# Editing a minibinder against bacterial L-rhamnose mutarotase

The starting design is a helical, 94-residue minibinder that lays its fourth helix across bacterial L-rhamnose mutarotase, with its first and third helices also making contact.

Target sequence: MEIRNQESRISNSQEQSMFSRGLCMKLRPGCYAEYKRYHDELWPELAKSMSDNDVSMAIFRHGDRLFLHTAAPSEEHWARSRNVDVLDKWHEVMKALLETDENGEIIFDDLETAFEFGIFKD

Starting binder: VAKFIIKLLSLARELVEEVMRKPAKEAKKAIKKYIKKLIKAIKKYLKKNNGKKSKKTKKAIKIVDDLIKKLKKAPKKDQATIIQRKIGRLMMIQ

Modelled complex:
């Protein structure tokens, strides 16, 4: 993290395109407590990767659905944050907690953006 | 590789907008058009890289291949959902 880059980015946020996307996932029955524990105790390498690339993330629960919002200064910042070796291991753990498709891969439903304001406005 | 996946995402996002906005006949035309664009993007990337495929490139191509196969037989009501799932998968590769 560089203070100068943050100040420049903050100064321009009203005029810049923030990368912002929403995803939906489905919990397997009974798995929310363990899912939350893994996130409350997020592996340091994952946390560092997101911090280093100015990624913000919030995950919200409604019933057995999880709704993820992520934001970053650009899609490339997001992509760099995902380019860490440990992420494959993280996804293997998450496959036990989240619904998977016929190939055993976690289902991530991309959400349609309905509205953006402030720093998310294109 | 990151720019390649971002290109695939851009095409898939345009396609989902088309199928959500258009009636069945026009949505089918959009699907055919974007399948061609997706295949062209893959071929162009592979030609530029002498056919070399990283782990992420192989995974992205497999996701697009599965998208194409599913869209060819999908009724209108399922088209947007199929595309949205593949977009989510592609986002999680990067």
């Amino acid at each position: 993290m560089e203070i100068r880059n943050q100040e420049s980015r903050i100064s321009n946020s009203q005029e810049q395109s923030m990368f912002s996307r929403g995803l939906c996932m489905k919990l397997r029955p009974g798995c929310y407590a363990e899912y939350k524990r893994y996130h409350d105790e997020l592996w340091p390498e994952l946390a560092k990767s997101m911090s280093d690339n100015d990624v913000s993330m919030a995950i919200f629960r409604h019933g057995d659905r999880l709704f993820l919002h992520t934001a970053a200064p650009s899609e490339e910042h997001w992509a760099r944050s995902r380019n860490v070796d440990v992420l494959d291991k993280w996804h293997e753990v998450m496959k036990a907690l989240l619904e998977t498709d016929e190939n055993g891969e976690i289902i991530f439903d991309d959400l349609e953006t309905a509205f953006e304001f402030g720093i998310f406005k294109d | 590789v990151a720019k390649f996946i971002i290109k695939l995402l851009s095409l898939a996002r345009e396609l989902v907008e088309e199928v959500m906005r258009k009636p069945a006949k026009e949505a089918k035309k959009a699907i055919k058009k974007y399948i061609k664009k997706l295949i062209k993007a893959i071929k162009k990337y592979l030609k530029k890289n002498n056919g070399k495929k990283s782990k992420k490139t192989k995974k992205a191509i497999k996701i697009v291949d599965d998208l194409i196969k599913k869209l060819k037989k999908a009724p209108k009501k399922d088209q947007a959902t199929i595309i949205q799932r593949k977009i989510g998968r592609l986002m999680m590769i990067q």

On helix 4, the binder's Met91 and Met92 meet the target's Arg21, Leu23, Trp78 and Phe108, while its Gln84, Arg85 and Ile87 follow the target loop from Ile107 to Asp110. Binder Arg13, Lys55 and Lys70 form salt bridges with target Glu75, Asp88 and Glu102, respectively.

All structures and binding outcomes here come from computation, not experiment. Each variant is built from, and compared with, the best design so far, called the template. Edited residues belong to the binder, and their contact partners to the target.

## Arginine in place of Gln84

Gln84 makes a backbone-to-backbone hydrogen bond with Asp110. What does arginine do here?

Prediction: The variant is a far better predicted binder and becomes the template. Arg84 keeps the backbone bond, adds a salt bridge to Asp110 and packs against Asp110 and Glu112. A long, positive side chain probably suits this acidic loop, despite the target's nearby Arg21.

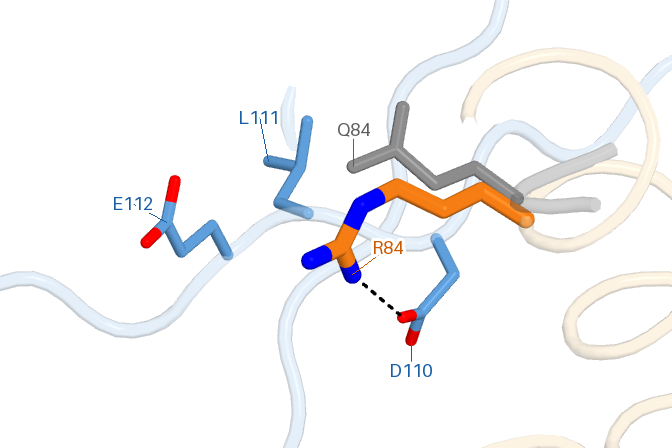
Arginine (orange) in place of Gln84 (gray), with target Asp110, Leu111 and Glu112 (blue). The close-ups each come from a single predicted structure, whose polar contacts are dashed; the discussion ignores those that don't recur across predictions.

## Tryptophan in place of Met20, phenylalanine in place of Arg89

Met20, on helix 1, grazes Glu112. Arg89, on helix 4, pairs with Glu105, rests on Phe108 and hydrogen-bonds to Ile106's backbone. How do two aromatics fare?

Prediction: They give a far poorer predicted binder. Neither ring finds a lasting contact, and the binder shifts position. Added bulk may be responsible, at either site.

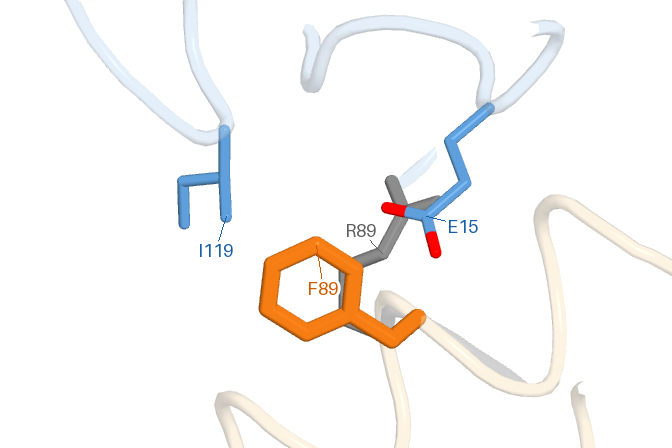
Phenylalanine in place of Arg89, with the template overlaid on the variant's pose and target Glu15 and Ile119 drawn.

## Valine in place of Ile6, glutamate in place of Lys55

Ile6, on helix 1, lies against Glu75 and Glu76, and Lys55, on helix 3, pairs with Asp88. What follows from shortening one and reversing the other's charge?

Prediction: A poorer predicted binder results. Val6 reaches only Glu75, and Glu55 has no stable partner. The lost salt bridge is a plausible cause, though reduced packing may contribute.

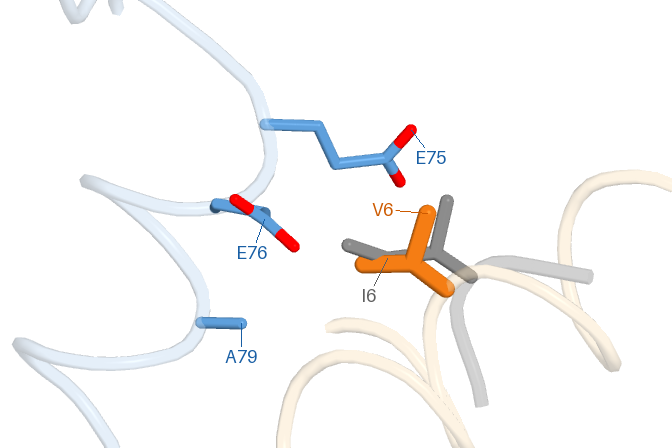
Valine in place of Ile6, beside target Glu75, Glu76 and Ala79.

## Tyrosine in place of Gln94

In the template, the terminal Gln94 sits against Leu87 and Asp88 and hydrogen-bonds to Asp88 and His91. Does tyrosine suit this spot?

Prediction: This is a far poorer predicted binder. Tyr94 holds no consistent contact and the pose moves, suggesting that the rigid ring does not fit where glutamine does.

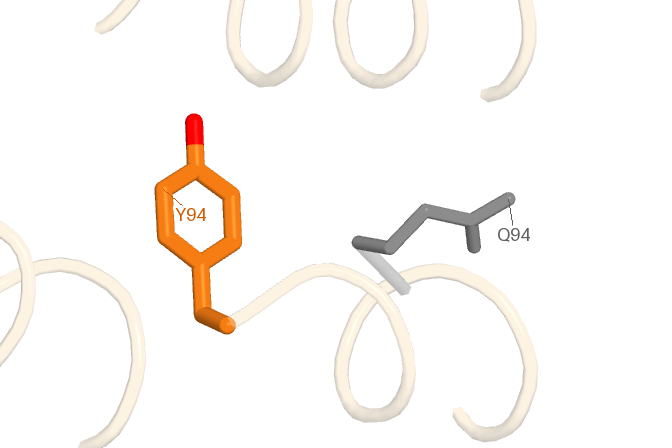
Tyrosine in place of Gln94, with the template overlaid on the variant's pose.

## Glutamate in place of Asp66, glutamine in place of Arg84

Asp66, on helix 3, lies near the similarly charged Glu102, while Arg84 engages Asp110 and Glu112. What if the acid lengthens and glutamine returns?

Prediction: The pair makes a far poorer predicted binder, which cannot be placed reliably on the target. Losing arginine probably matters, but the starting design docks with Gln84, so Glu66 may share the blame.

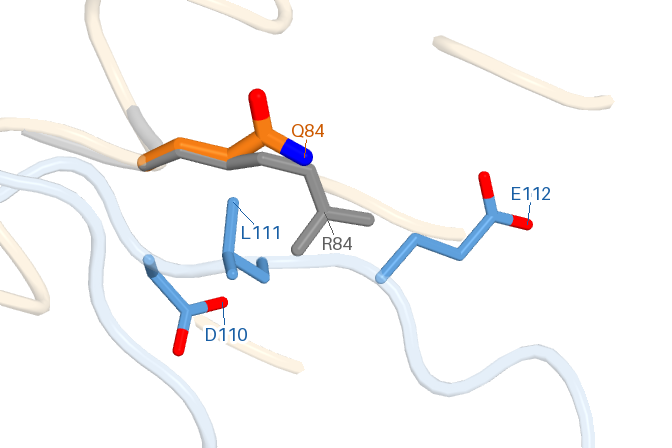
Glutamine in place of Arg84, overlaid on the template's pose, with target Asp110, Leu111 and Glu112.

## Histidine in place of Ile87, leucine in place of Gln94

Ile87 leans on Asp110, and Gln94 bonds to Asp88 and His91. What happens when the first turns polar and the second nonpolar?

Prediction: The design becomes a poorer predicted binder. His87 hydrogen-bonds to Asp110, while Leu94 only skims Ala79, Arg82 and Asn83. The looser chain end may outweigh the new bond and the salt bridges gained elsewhere.

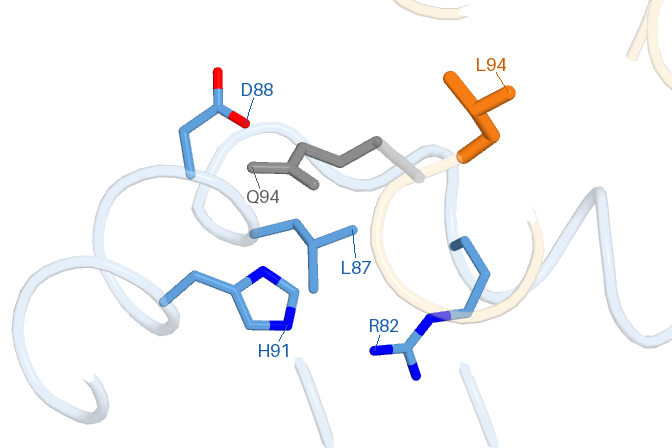
Leucine in place of Gln94, with target Arg82, Leu87, Asp88 and His91.

## Asparagine in place of Met92, arginine in place of Gln94

Met92 nestles among Leu23, Trp78, Arg82 and Phe108, and Gln94 touches Leu87, Asp88 and His91. How do these polar replacements compare?

Prediction: The variant is about as good a predicted binder as the template, which stays. Asn92 retains only Phe108, and Arg94 lies against Leu87 and Asp88. The thinner contacts do not explain the unchanged result.

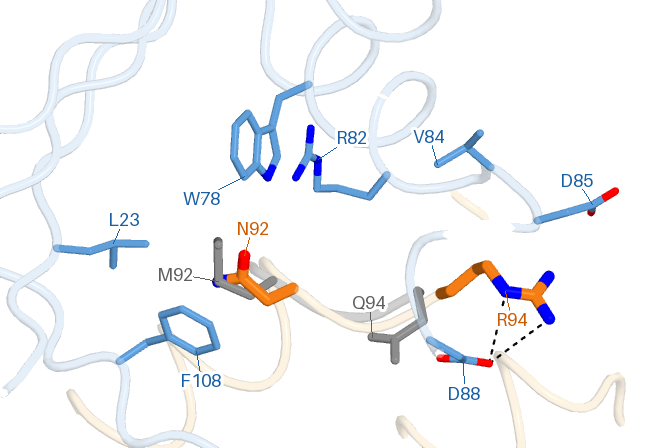
Asparagine in place of Met92 and arginine in place of Gln94, with target Leu23, Trp78, Asp88 and Phe108.

## Methionine in place of Arg84, arginine in place of Gln94

Arg84 forms a salt bridge with Asp110, and Gln94 bonds to Asp88 and His91. Can the positive charge move to the chain's end?

Prediction: The result is a far poorer predicted binder, with no dependable pose. Since Arg94 is tolerated alongside Asn92, removing the charge facing the acidic loop is the likelier cause.

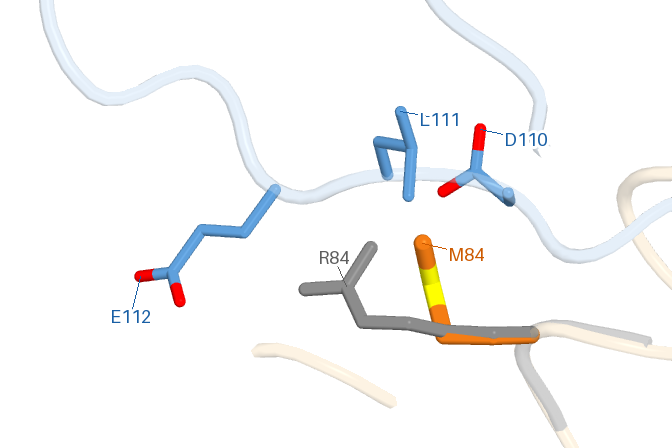
Methionine in place of Arg84, overlaid on the template's pose, with target Asp110, Leu111 and Glu112.

## Lysine in place of Met92, asparagine in place of Gln94

Met92 covers the largely hydrophobic patch beside Arg82, and Gln94 reaches Asp88 and His91. What do a positive charge and a shorter amide bring?

Prediction: Together they yield a far poorer predicted binder. Lys92 still meets Leu23 and Phe108 but brings its charge near Arg82. Asn94 bonds to the backbone of Arg82 and Asn83. Repulsion at Lys92 is plausible, though neither edit is tested alone.

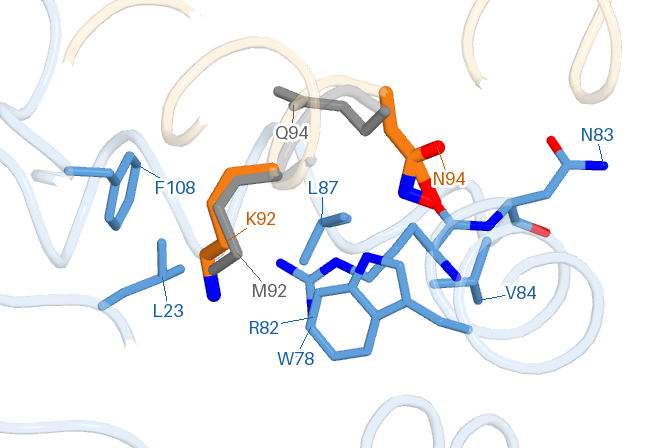
Lysine in place of Met92 and asparagine in place of Gln94, with target Leu23, Arg82, Asn83 and Phe108.

## Serine in place of Arg89, methionine in place of Gln94

Arg89 contacts Glu105, Ile106 and Phe108, while Gln94 contacts Leu87, Asp88 and His91. How do a small residue and a flexible nonpolar one fare?

Prediction: This better predicted binder becomes the template, carrying both edits along with Arg84. Ser89 just brushes Ile106 and Phe108, and Met94 settles on Trp78 and Ala79. That hydrophobic packing may drive the gain, but the credit cannot be divided between the edits.

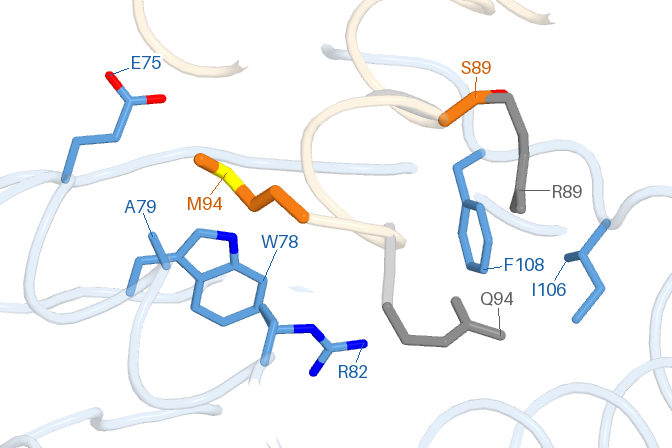
Methionine in place of Gln94 and serine in place of Arg89, with the earlier binder overlaid on the variant's pose, near target Trp78, Ala79, Ile106 and Phe108.

## Threonine in place of Asp66

Asp66 still sits near the negative Glu102. Does a neutral side chain make a difference?

Prediction: The variant is neither a clearly better nor a poorer predicted binder, so the template keeps Asp66. Thr66 lightly touches Asn103. The repulsion it removes probably costs little.

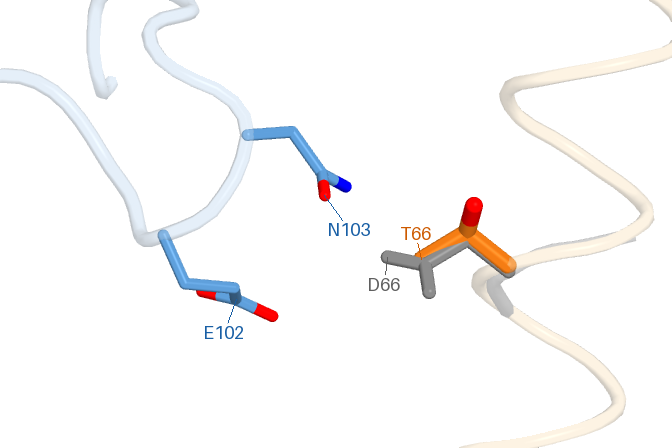
Threonine in place of Asp66, beside target Glu102 and Asn103.

## Aspartate in place of Leu9, tyrosine in place of Arg84

Leu9, on helix 1, hardly reaches Glu75, while Arg84 engages Asp110 and Glu112. What do an acid and an aromatic do?

Prediction: A far poorer predicted binder emerges. Asp9 pairs with Arg21 but lies near Glu75, and binder Arg13 switches from Glu75 to Asp110. Tyr84 keeps the backbone bond and packing at Asp110 but lacks the salt bridge. Both changes of charge may hurt.

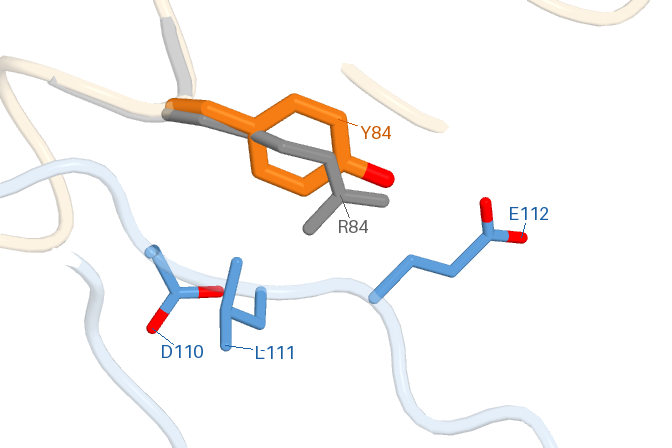
Tyrosine in place of Arg84, with target Asp110, Leu111 and Glu112.

## Arginine in place of Met20, proline in place of Lys70

Met20 makes glancing contact with Glu112, and Lys70, on helix 3, pairs with Glu102. What comes of replacing both?

Prediction: The combination is a poorer predicted binder. Arg20 gains a salt bridge to Glu112, while Pro70 loses the one to Glu102. Proline also tends to disrupt helices, which could mask any benefit from Arg20.

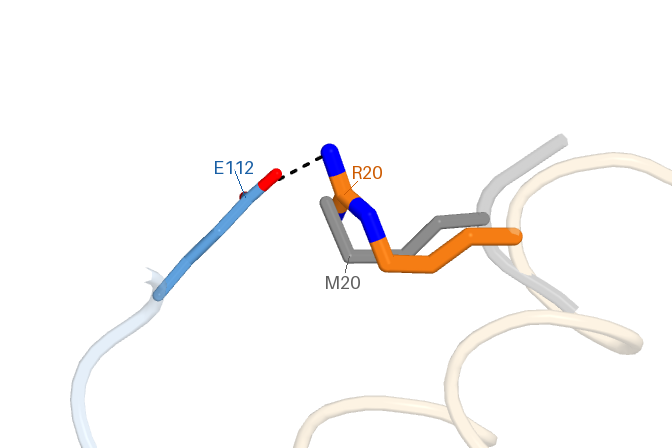
Arginine in place of Met20, beside target Glu112.

## Asparagine in place of Met92

Met92 now packs against Leu23, Trp78 and Phe108, with a backbone hydrogen bond to Arg82. What does asparagine do on its own?

Prediction: It makes a poorer predicted binder. Asn92 bonds to Arg82 and His91 and retains Phe108, but leaves Leu23 and Trp78. Hydrophobic coverage seems worth more here. The earlier neutral result, alongside binder Arg89 and Arg94, suggests the cost depends on neighbouring residues.

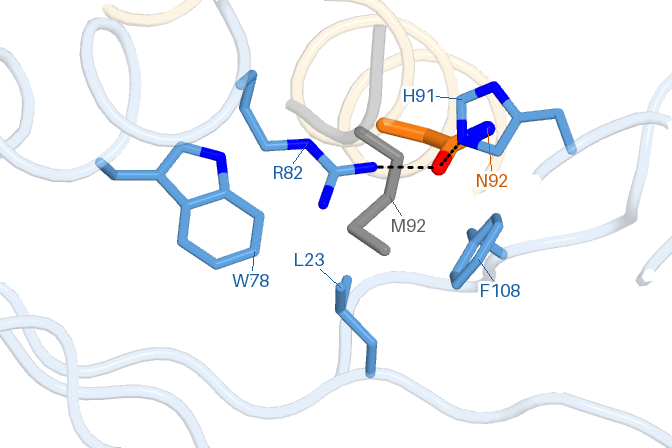
Asparagine in place of Met92, among target Leu23, Trp78, Arg82, His91 and Phe108.

## Isoleucine in place of Leu9, glutamate in place of Arg84

Leu9 grazes Glu75, and Arg84 pairs with Asp110. How does a conservative edit combine with a charge reversal?

Prediction: The outcome is a poorer predicted binder. Ile9 sits much as leucine does, while Glu84 keeps only the backbone bond. An acid probably suits this loop badly, although the contacts do not explain why the drop is smaller than in other variants that replace Arg84.

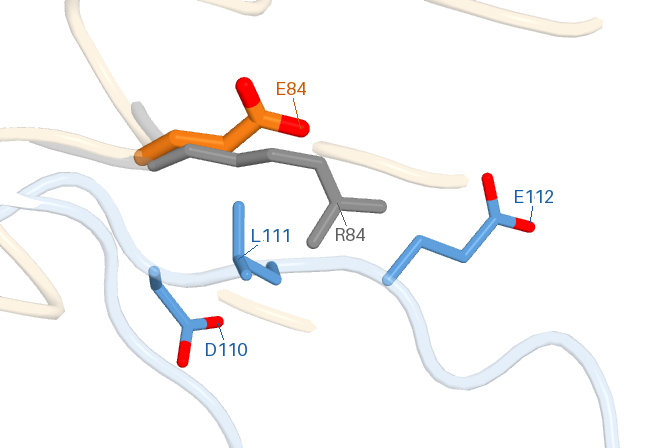
Glutamate in place of Arg84, with target Asp110, Leu111 and Glu112.

## Glutamate in place of Asp66, alanine in place of Gly88

Asp66 neighbours Glu102, and Gly88, on helix 4, faintly touches Leu23, Phe108 and Asp110. What does an extra carbon at each site do?

Prediction: This variant is a poorer predicted binder. Glu66 hydrogen-bonds to Asn103 and Ala88 presses on Phe108 and Asp110, but binder Arg84 loses its backbone bond. The methyl may push helix 4 off the loop, though Glu66, seen only in poorer variants, could contribute.

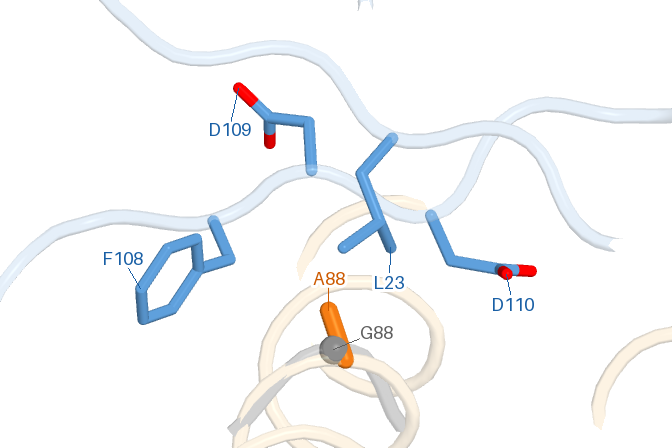
Alanine in place of Gly88, with target Leu23, Phe108, Asp109 and Asp110.

## The design with Arg84, Ser89 and Met94

The best design overall has arginine in place of Gln84, serine in place of Arg89 and methionine in place of Gln94. It is a far better predicted binder than the starting design, with a confidently modelled interface.

Final binder: VAKFIIKLLSLARELVEEVMRKPAKEAKKAIKKYIKKLIKAIKKYLKKNNGKKSKKTKKAIKIVDDLIKKLKKAPKKDQATIIRRKIGSLMMIM

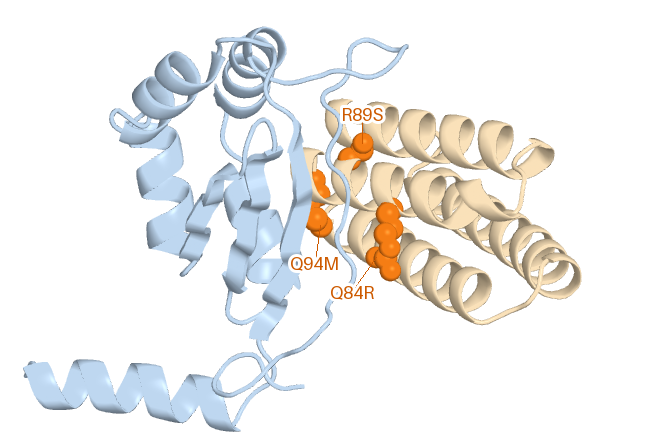
The final complex, with the target pale blue, the binder pale orange and the edited side chains as orange spheres.

## What does this target want from a binder?

The predictions favor an interface carried by helix 4. The clearest preference is for arginine at binder position 84, facing the target's Asp110 and Glu112. Further along, they favor flexible hydrophobic side chains: binder Met92 on target Leu23, Trp78 and Phe108, beside the unedited Met91, and binder Met94 on target Trp78 and Ala79, tested only together with the small Ser89. They also appear to favor keeping binder Lys55 and Lys70 opposite target acids and leaving position 88 as glycine, though that evidence comes from paired edits.

The predictions disfavor replacing Arg84, tyrosine at 94 and asparagine alone at 92. Less certainly, they argue against lysine at 92, aromatics at 20 and 89 together, aspartate at 9 and proline in helix 3. An added salt bridge or hydrogen bond is no guarantee, since several poorer predicted binders gain one while giving up existing contacts.